Designing a minibinder against N-(5'-phosphoribosyl)anthranilate isomerase

The binder covers a surface made mostly of loops, with a few strand residues among them, on N-(5'-phosphoribosyl)anthranilate isomerase from Betaproteobacteria. All structures and effects on binding described here come from computation, not experiment.

Target sequence: MGLLTNSPGRTRVKICGLKTPADVDAAVAAGVDAVGFVFYPPSPRAVTPNIAAALISRLPAGVDAVGLVVNATDAEFEAIRAATTITLWQFHGDESPEECERLAAEQPWMKAARIGAGFAFDDFSLQYRQANAFLLDALVEGYGGGGVPFDWSGIPQTWISANAPQVVLSGGLNVHNVGEAIACLHPCAVDVSSGVEISKGVKDHVLMRQFIEAVRAADASSSS

Starting binder, 92 residues: GMTLDEALDDLTARLIAYWRAMDDASYDAYEEAFRRFQAARGLPLDAGDDAYVFDSLESALQGANKILTDPSLTDAERHAKVREFIRRYYGV

In silico complex, binder last:
């Protein structure tokens, strides 16, 4: 029931950056637990609040509509809230914990951490302890075809052990690496955007199905 | 070939140019700069990494948002601050 429902052996799945009815319908048919809408105009994946509202109306009960914002002003945030039925906020900018709490009010929210060299995991989780989840936007060099392999060891084991039930793992995930990510980190959920796209923000419905199938397969392996 | 400092400067300039124009031409210029930056770092970036280039742009825009939108900065100050953000993010 939504993205942040932590059930052992059932990793939740978010697909982010949806822009069209066909993509939303395909994600729902594939069994997604949440869809993400980007409300940051410079992003190539951005949608307007009115477009997002129409897309959200296609979601069945139990699928979260995640609103991604980046340092939105109070007026911008309220315009999104007034126009849409977002069920979970994703603060992906430099929003303070106080700003996140104030803007989200009684709604659930998660704080994104852009994981780079020397990221202070303990400071982050203490600072944002009021968040319903931590979304780890991990830097994955050369994912896809030929770059540096993703190194999960950059996330401190003690930190992930303590926080995994509220971790949404994001950044560079795809059909080929998500199973290992789940086995190593045991996150509450995984989040994918480019790993299910064929080009510049265009979703591939086959990749969406295959991604979710890979997650289900990883869960089945863990529970047997 | 381009040094790491030169590639980082060019990447910084192309990110800011994309943020201002938000069009295909500025995206293509960013992509070329990012490929040169990765090459200067000694990292492979083959044809199958178009998604990584696209994600690098979105991540940089999100992370540098306060710098990009700060009206009090001169162009030189903005460039310097975005450059330092990129440098730290990639650990270079």
């Amino acid at each position: 029931m939504g993205l942040l429902t932590n059930s052992p052996g059932r990793t939740r799945v978010k697909i982010c950056g949806l822009k069209t009815p066909a993509d939303v319908d395909a994600a729902v048919a594939a069994g997604v637990d949440a869809v993400g809408f980007v409300f940051y105009p410079p992003s190539p994946r951005a949608v307007t609040p009115n477009i997002a509202a129409a897309l959200i109306s296609r979601l069945p009960a139990g699928v979260d509509a995640v609103g991604l914002v980046v340092n939105a002003t109070d007026a911008e945030f309220e315009a999104i809230r007034a126009a849409t039925t977002i069920t979970l906020w994703q603060f992906h900018g430099d929003e303070s914990p106080e700003e996140c709490e104030r803007l989200a009010a009684e709604q659930p929210w998660m704080k994104a951490a852009r994981i780079g060299a020397g990221f202070a995991f303990d400071d982050f989780s203490l600072q944002y302890r009021q968040a319903n989840a931590f979304l780890l936007d991990a830097l994955v060099e050369g994912y896809g075809g030929g770059g540096v392999p993703f190194d999960w060891s950059g996330i401190p084991q003690t930190w992930i052990s303590a926080n995994a039930p509220q971790v949404v793992l994001s950044g560079g995930l795809n059909v080929h690496n998500v199973g290992e990510a789940i086995a190593c980190l045991h996150p509450c959920a995984v989040d994918v955007s480019s790993g299910v796209e064929i080009s510049k923000g265009v979703k591939d419905h086959v990749l969406m199905r295959q991604f979710i199938e890979a997650v289900r397969a990883a869960d089945a392996s863990s529970s047997s | 070939g381009m040094t790491l400092d030169e590639a980082l400067d060019d990447l910084t300039a192309r990110l800011i140019a994309y943020w201002r124009a938000m069009d295909d031409a500025s995206y293509d210029a960013y992509e070329e700069a990012f490929r040169r930056f990765q090459a200067a770092r000694g990292l492979p970036l083959d044809a199958g990494d178009d998604a990584y280039v696209f994600d690098s742009l979105e991540s940089a825009l999100q992370g540098a948002n306060k710098i990009l939108t700060d009206p009090s900065l001169t162009d030189a100050e903005r460039h310097a601050k975005v450059r330092e953000f990129i440098r730290r993010y990639y650990g270079v």

The binder's third helix makes most of the starting contacts. Each mutant is built on, and compared with, the parent sequence, meaning the best design so far.

What do D46A, in a loop, and Y52L, in helix 3, do together? Computed binding goes down. Ala46 only grazes the target's Gly145, where aspartate had no steady partner. Leu52 keeps tyrosine's contacts with the target's Val140 and Tyr143 and adds Glu141 and Gly142, so lost contacts do not explain the drop.

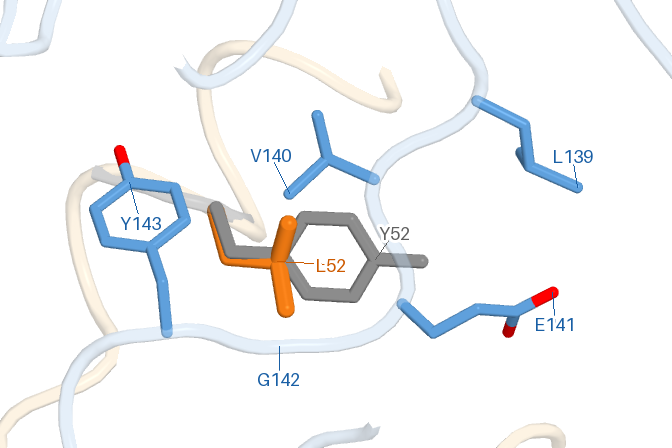
Y52L beside target Val140 to Tyr143, with the old side chain gray, the new one orange and the target blue. Only one of the repeated predictions is pictured each time, with dashes for its possible hydrogen bonds; the discussion ignores those that don't recur across predictions.

How do A51I and D55T fare in helix 3? The mutant ranks far worse. Asp55 had a salt bridge to the target's Arg45 and hydrogen bonds to Tyr143 and Ser194, a network that neutral threonine probably cannot sustain. The binder shifts pose, putting Thr55 by the target's Val70, His92 and Arg114, and Ile51, formerly a barely engaged alanine, against Cys16, Leu68, His92 and Ser193.

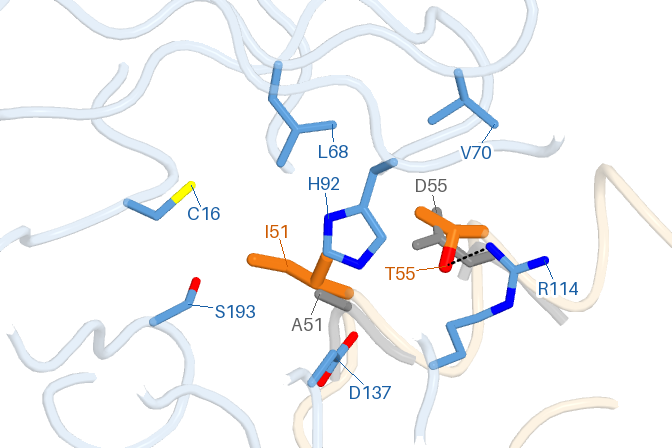
A51I and D55T near target Leu68, His92 and Arg114, with the old binder overlaid on the new pose.

What about Y52M with E58F, in the same helix? Computed binding falls. Met52 touches the target's Glu141 and Tyr143 but leaves Val140. Phe58 rests on the target's Val38 and Ser43, giving up glutamate's hydrogen bond to Ser43 and salt bridge to Arg45, a likely cost.

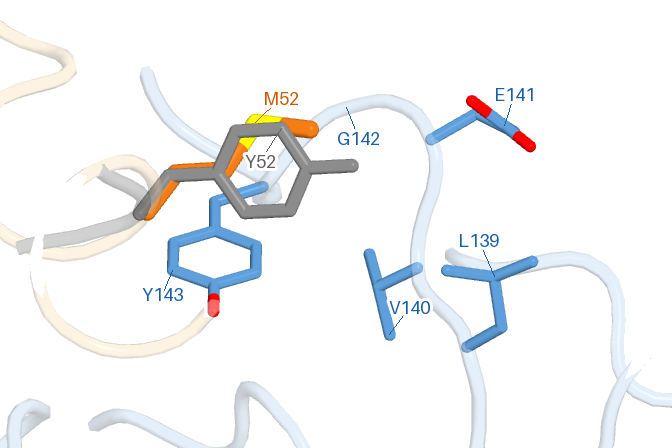
Y52M beside target Val140, Glu141 and Tyr143.

And if E58F comes with the loop change L43V? This pair ranks worse. Binder residue 43 hardly reaches the target's Glu141 either way. Phe58 lies against the target's Ser43 and Pro44, again without the polar bonds, suggesting that this site prefers a carboxylate to a ring.

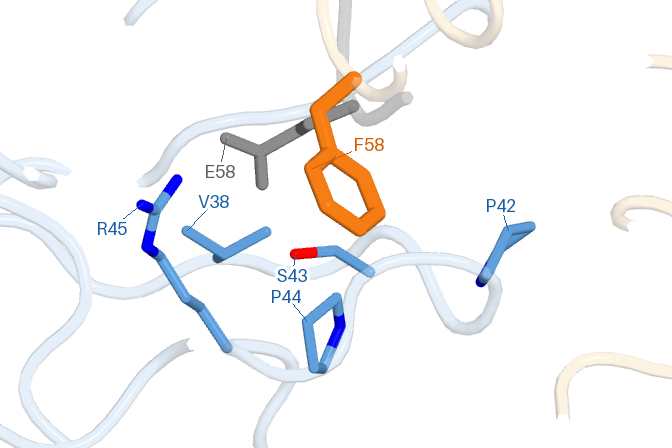
E58F with target Ser43, Pro44 and Arg45.

What follows from D55Q and E58A? Computed binding drops sharply, and the binder cannot be placed reliably. Both acids that paired with the target's Arg45 are gone, plausibly leaving its positive charge without a partner.

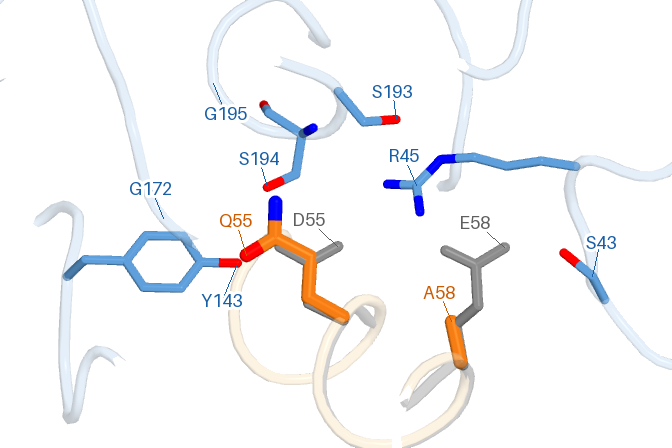
D55Q and E58A overlaid on the parent's pose, near target Ser43, Arg45 and Ser194.

How does Q62F, in helix 3, do alone? Computed binding goes up. Phenylalanine gives up glutamine's hydrogen bond to the target's His92, keeps its packing against Tyr40, Val70 and His92, and also reaches Leu68. A nonpolar ring seems to fill this largely hydrophobic pocket better. Q62F joins the parent sequence.

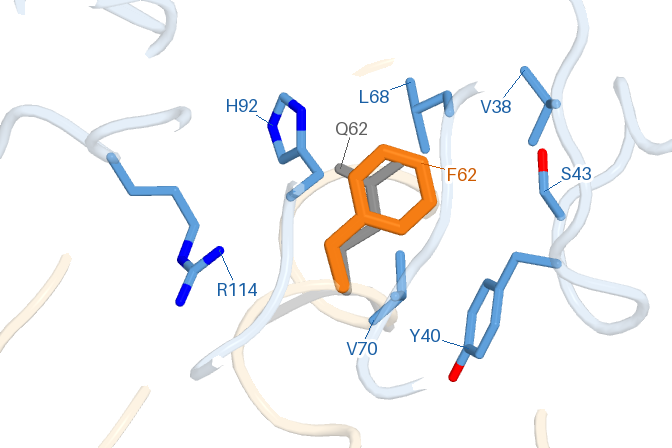
Q62F among target Tyr40, Leu68, Val70 and His92.

What happens with F62H and N65H, a helical turn apart? The mutant ranks much worse. The smaller, more polar His62 loses the target's Leu68. His65 preserves asparagine's packing and its hydrogen bond to the target's Tyr40, but not the one to Asn71. Either loss could matter.

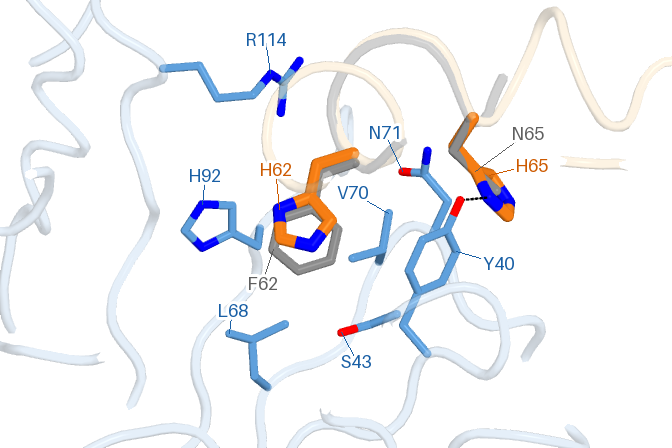
F62H and N65H near target Tyr40, Leu68 and Asn71.

How do F62W and N65R compare? Computed binding falls steeply, with no dependable pose. Both side chains are larger than those they replace, so crowding around the target's Tyr40 and Val70 is a possible cause.

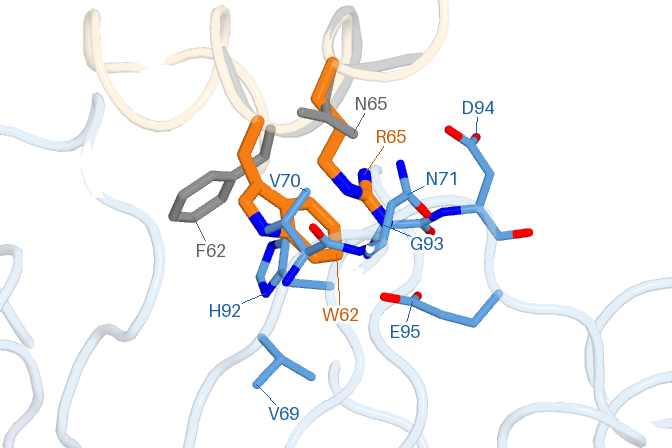
F62W and N65R overlaid on the parent's pose, near target Val70, Asn71 and His92.

What if F54R, also in helix 3, accompanies F62H? The result ranks far worse, and its placement is uncertain. Phe54 lay against the target's Pro44, Arg45, Lys200 and Gly201, where arginine might meet repulsion from two positive residues. Losing Phe62 could also account for the fall.

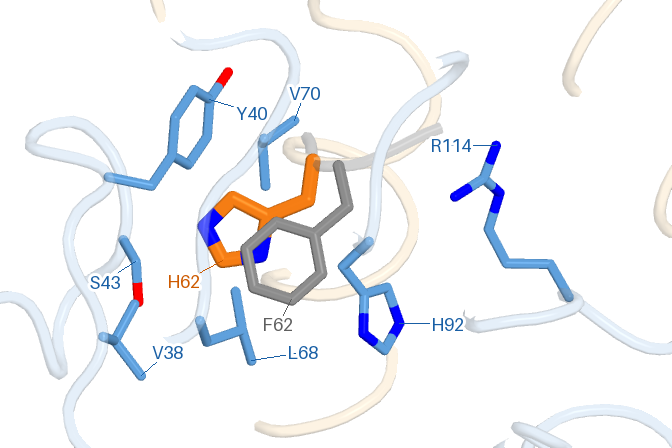
F62H overlaid on the parent's pose, among target Tyr40, Leu68 and His92.

Where do L61I and N65V, in helix 3, lead? Computed binding goes down. Ile61 retains leucine's backbone hydrogen bond to the target's Tyr40 and contact with Pro42, adding packing on Tyr40. Val65 packs as asparagine did but cannot hydrogen-bond to the target's Tyr40 or Asn71, which may be the cost.

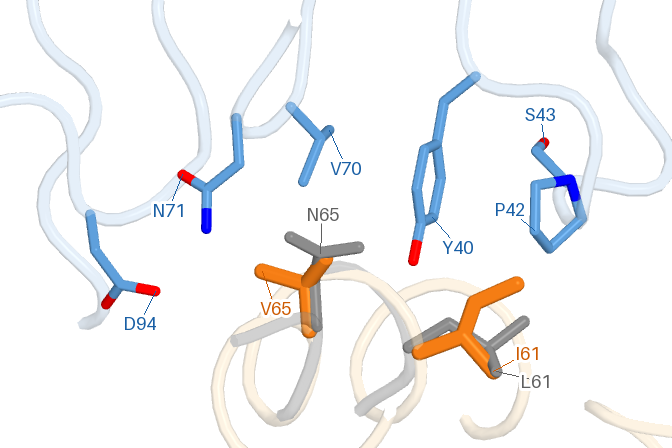
L61I and N65V beside target Tyr40, Pro42 and Asn71.

What comes of Y18W, in helix 1, with N65W? The mutant ranks far worse and has no trustworthy pose. Tyr18 hydrogen-bonded to the backbone of the target's Pro42, and Asn65 to Tyr40 and Asn71. Bulky tryptophans may be unable to reproduce those bonds.

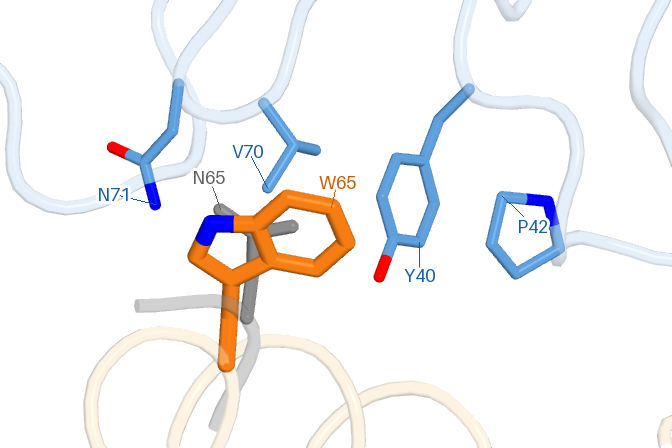
N65W near target Tyr40, Val70 and Asn71.

How does Y52L do with K66N, further along helix 3? Computed binding is essentially unchanged. Residue 52 trades the target's Tyr143 for Val140. Asn66 keeps lysine's contact with the target's Asp94 and forms hydrogen bonds to it and Asn71. The changes may be neutral or may offset each other, and neither is kept.

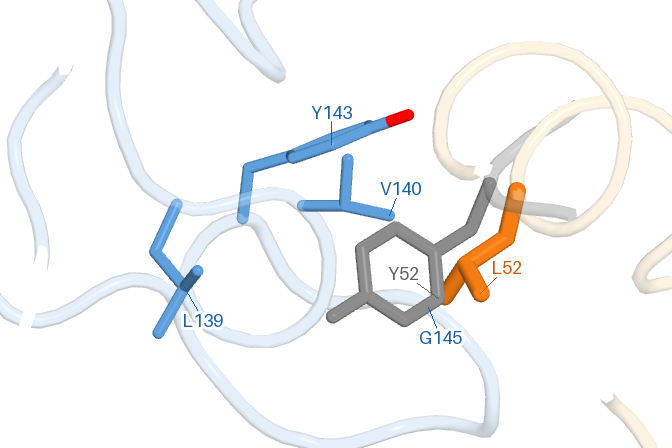
Y52L beside target Val140 and Tyr143.

What is the effect of F54E with F62L? Computed binding goes down a long way. Glu54 gains a salt bridge to the target's Arg45 and a hydrogen bond to the Gly201 backbone, but sits near the like-charged Glu197. Leu62 misses the target's Leu68, hinting that nonpolar character alone is not enough.

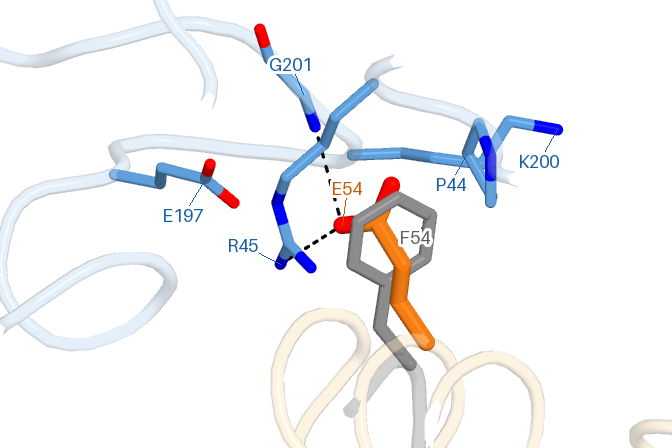
F54E among target Arg45, Glu197 and Gly201.

What about M22Q, in a loop, with N65D? This mutant ranks better. Gln22 rests on the target's Pro42 as methionine did. Asp65 keeps the hydrogen bonds to the target's Tyr40 and Asn71, while the binder's Lys66 regains contact with Asn71. Aspartate may accept those bonds more strongly, but neither change can be credited alone. Both enter the parent sequence.

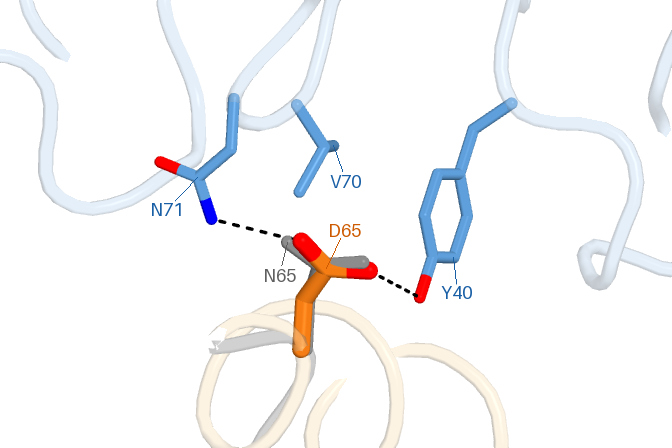
N65D with target Tyr40, Val70 and Asn71.

How do G63A and K66E fare in helix 3? Computed binding falls heavily, leaving no convincing pose. Gly63 skimmed the target's Asp94 and Arg114, and Lys66 lay against Asn71 and Asp94. Glutamate may repel Asp94, and alanine's methyl may lack room.

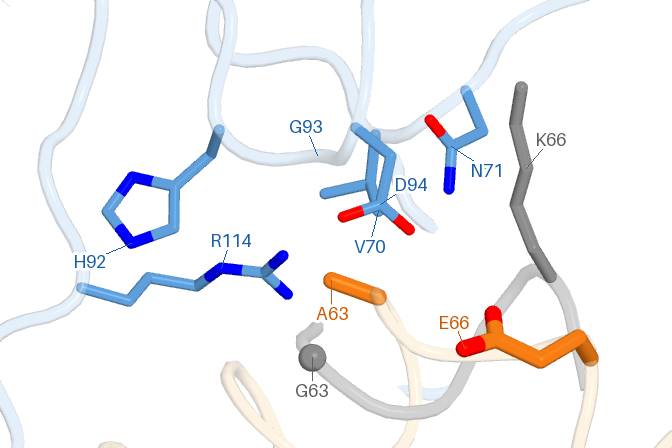
G63A and K66E overlaid on the parent's pose, near target Asn71, Asp94 and Arg114.

What do the loop change D49Q and F54H do? Computed binding rises. Yet Gln49 loses aspartate's hydrogen bond to the target's Tyr143 backbone, and His54 only brushes Arg45 and Ser194 where phenylalanine packed. The gain may come from a resettled interface: binder Tyr27 now meets the target's Pro44, and binder Ala51 touches Gly172 and makes a backbone hydrogen bond to Ser194. Both changes are carried forward.

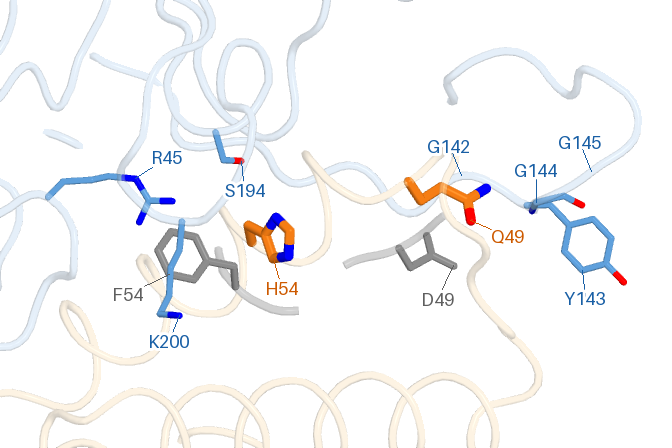
D49Q and F54H near target Arg45, Tyr143 and Ser194.

What happens with A51V and A60Y in helix 3? The mutant ranks worse. Val51 keeps the bond to the target's Ser194 but packs there instead of on Gly172, while residue 60 has no steady target contact before or after. Other contacts come and go, so the cause is unclear, though valine may be too bulky.

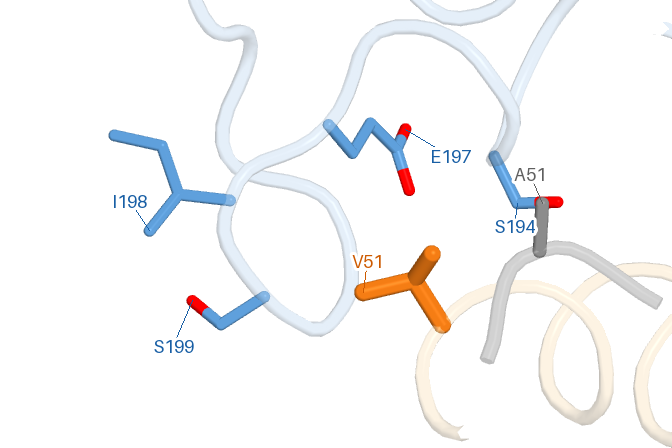
A51V near target Ser194 and Glu197, with the old binder overlaid on the new pose.

The best design overall carries M22Q, D49Q, F54H, Q62F and N65D. It ranks far better than the start, and its interface is predicted with confidence.

Final sequence: GMTLDEALDDLTARLIAYWRAQDDASYDAYEEAFRRFQAARGLPLDAGQDAYVHDSLESALFGADKILTDPSLTDAERHAKVREFIRRYYGV

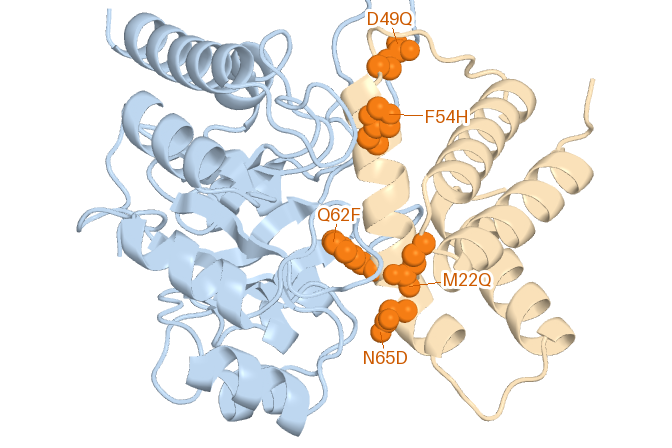
The final complex, with the target pale blue, the binder pale orange and the changed side chains as orange spheres.

The predictions favor a binder anchored through helix 3. The clearest preference is phenylalanine at 62, in the pocket formed by the target's Tyr40, Leu68, Val70 and His92. They also favor a small hydrogen-bonding side chain at 65 for the target's Tyr40 and Asn71, Asp55 for Gly172 and Ser194, and Glu58 for Ser43 and Arg45. Gln22, Gln49 and His54 are supported only as parts of paired changes.

On the evidence of paired changes, the predictions argue against removing the acids at 55 and 58, or putting histidine, leucine or tryptophan at 62. They also discourage larger side chains at 51, 63 and 65, a charge at 54, and an acid at 66 beside the target's Asp94.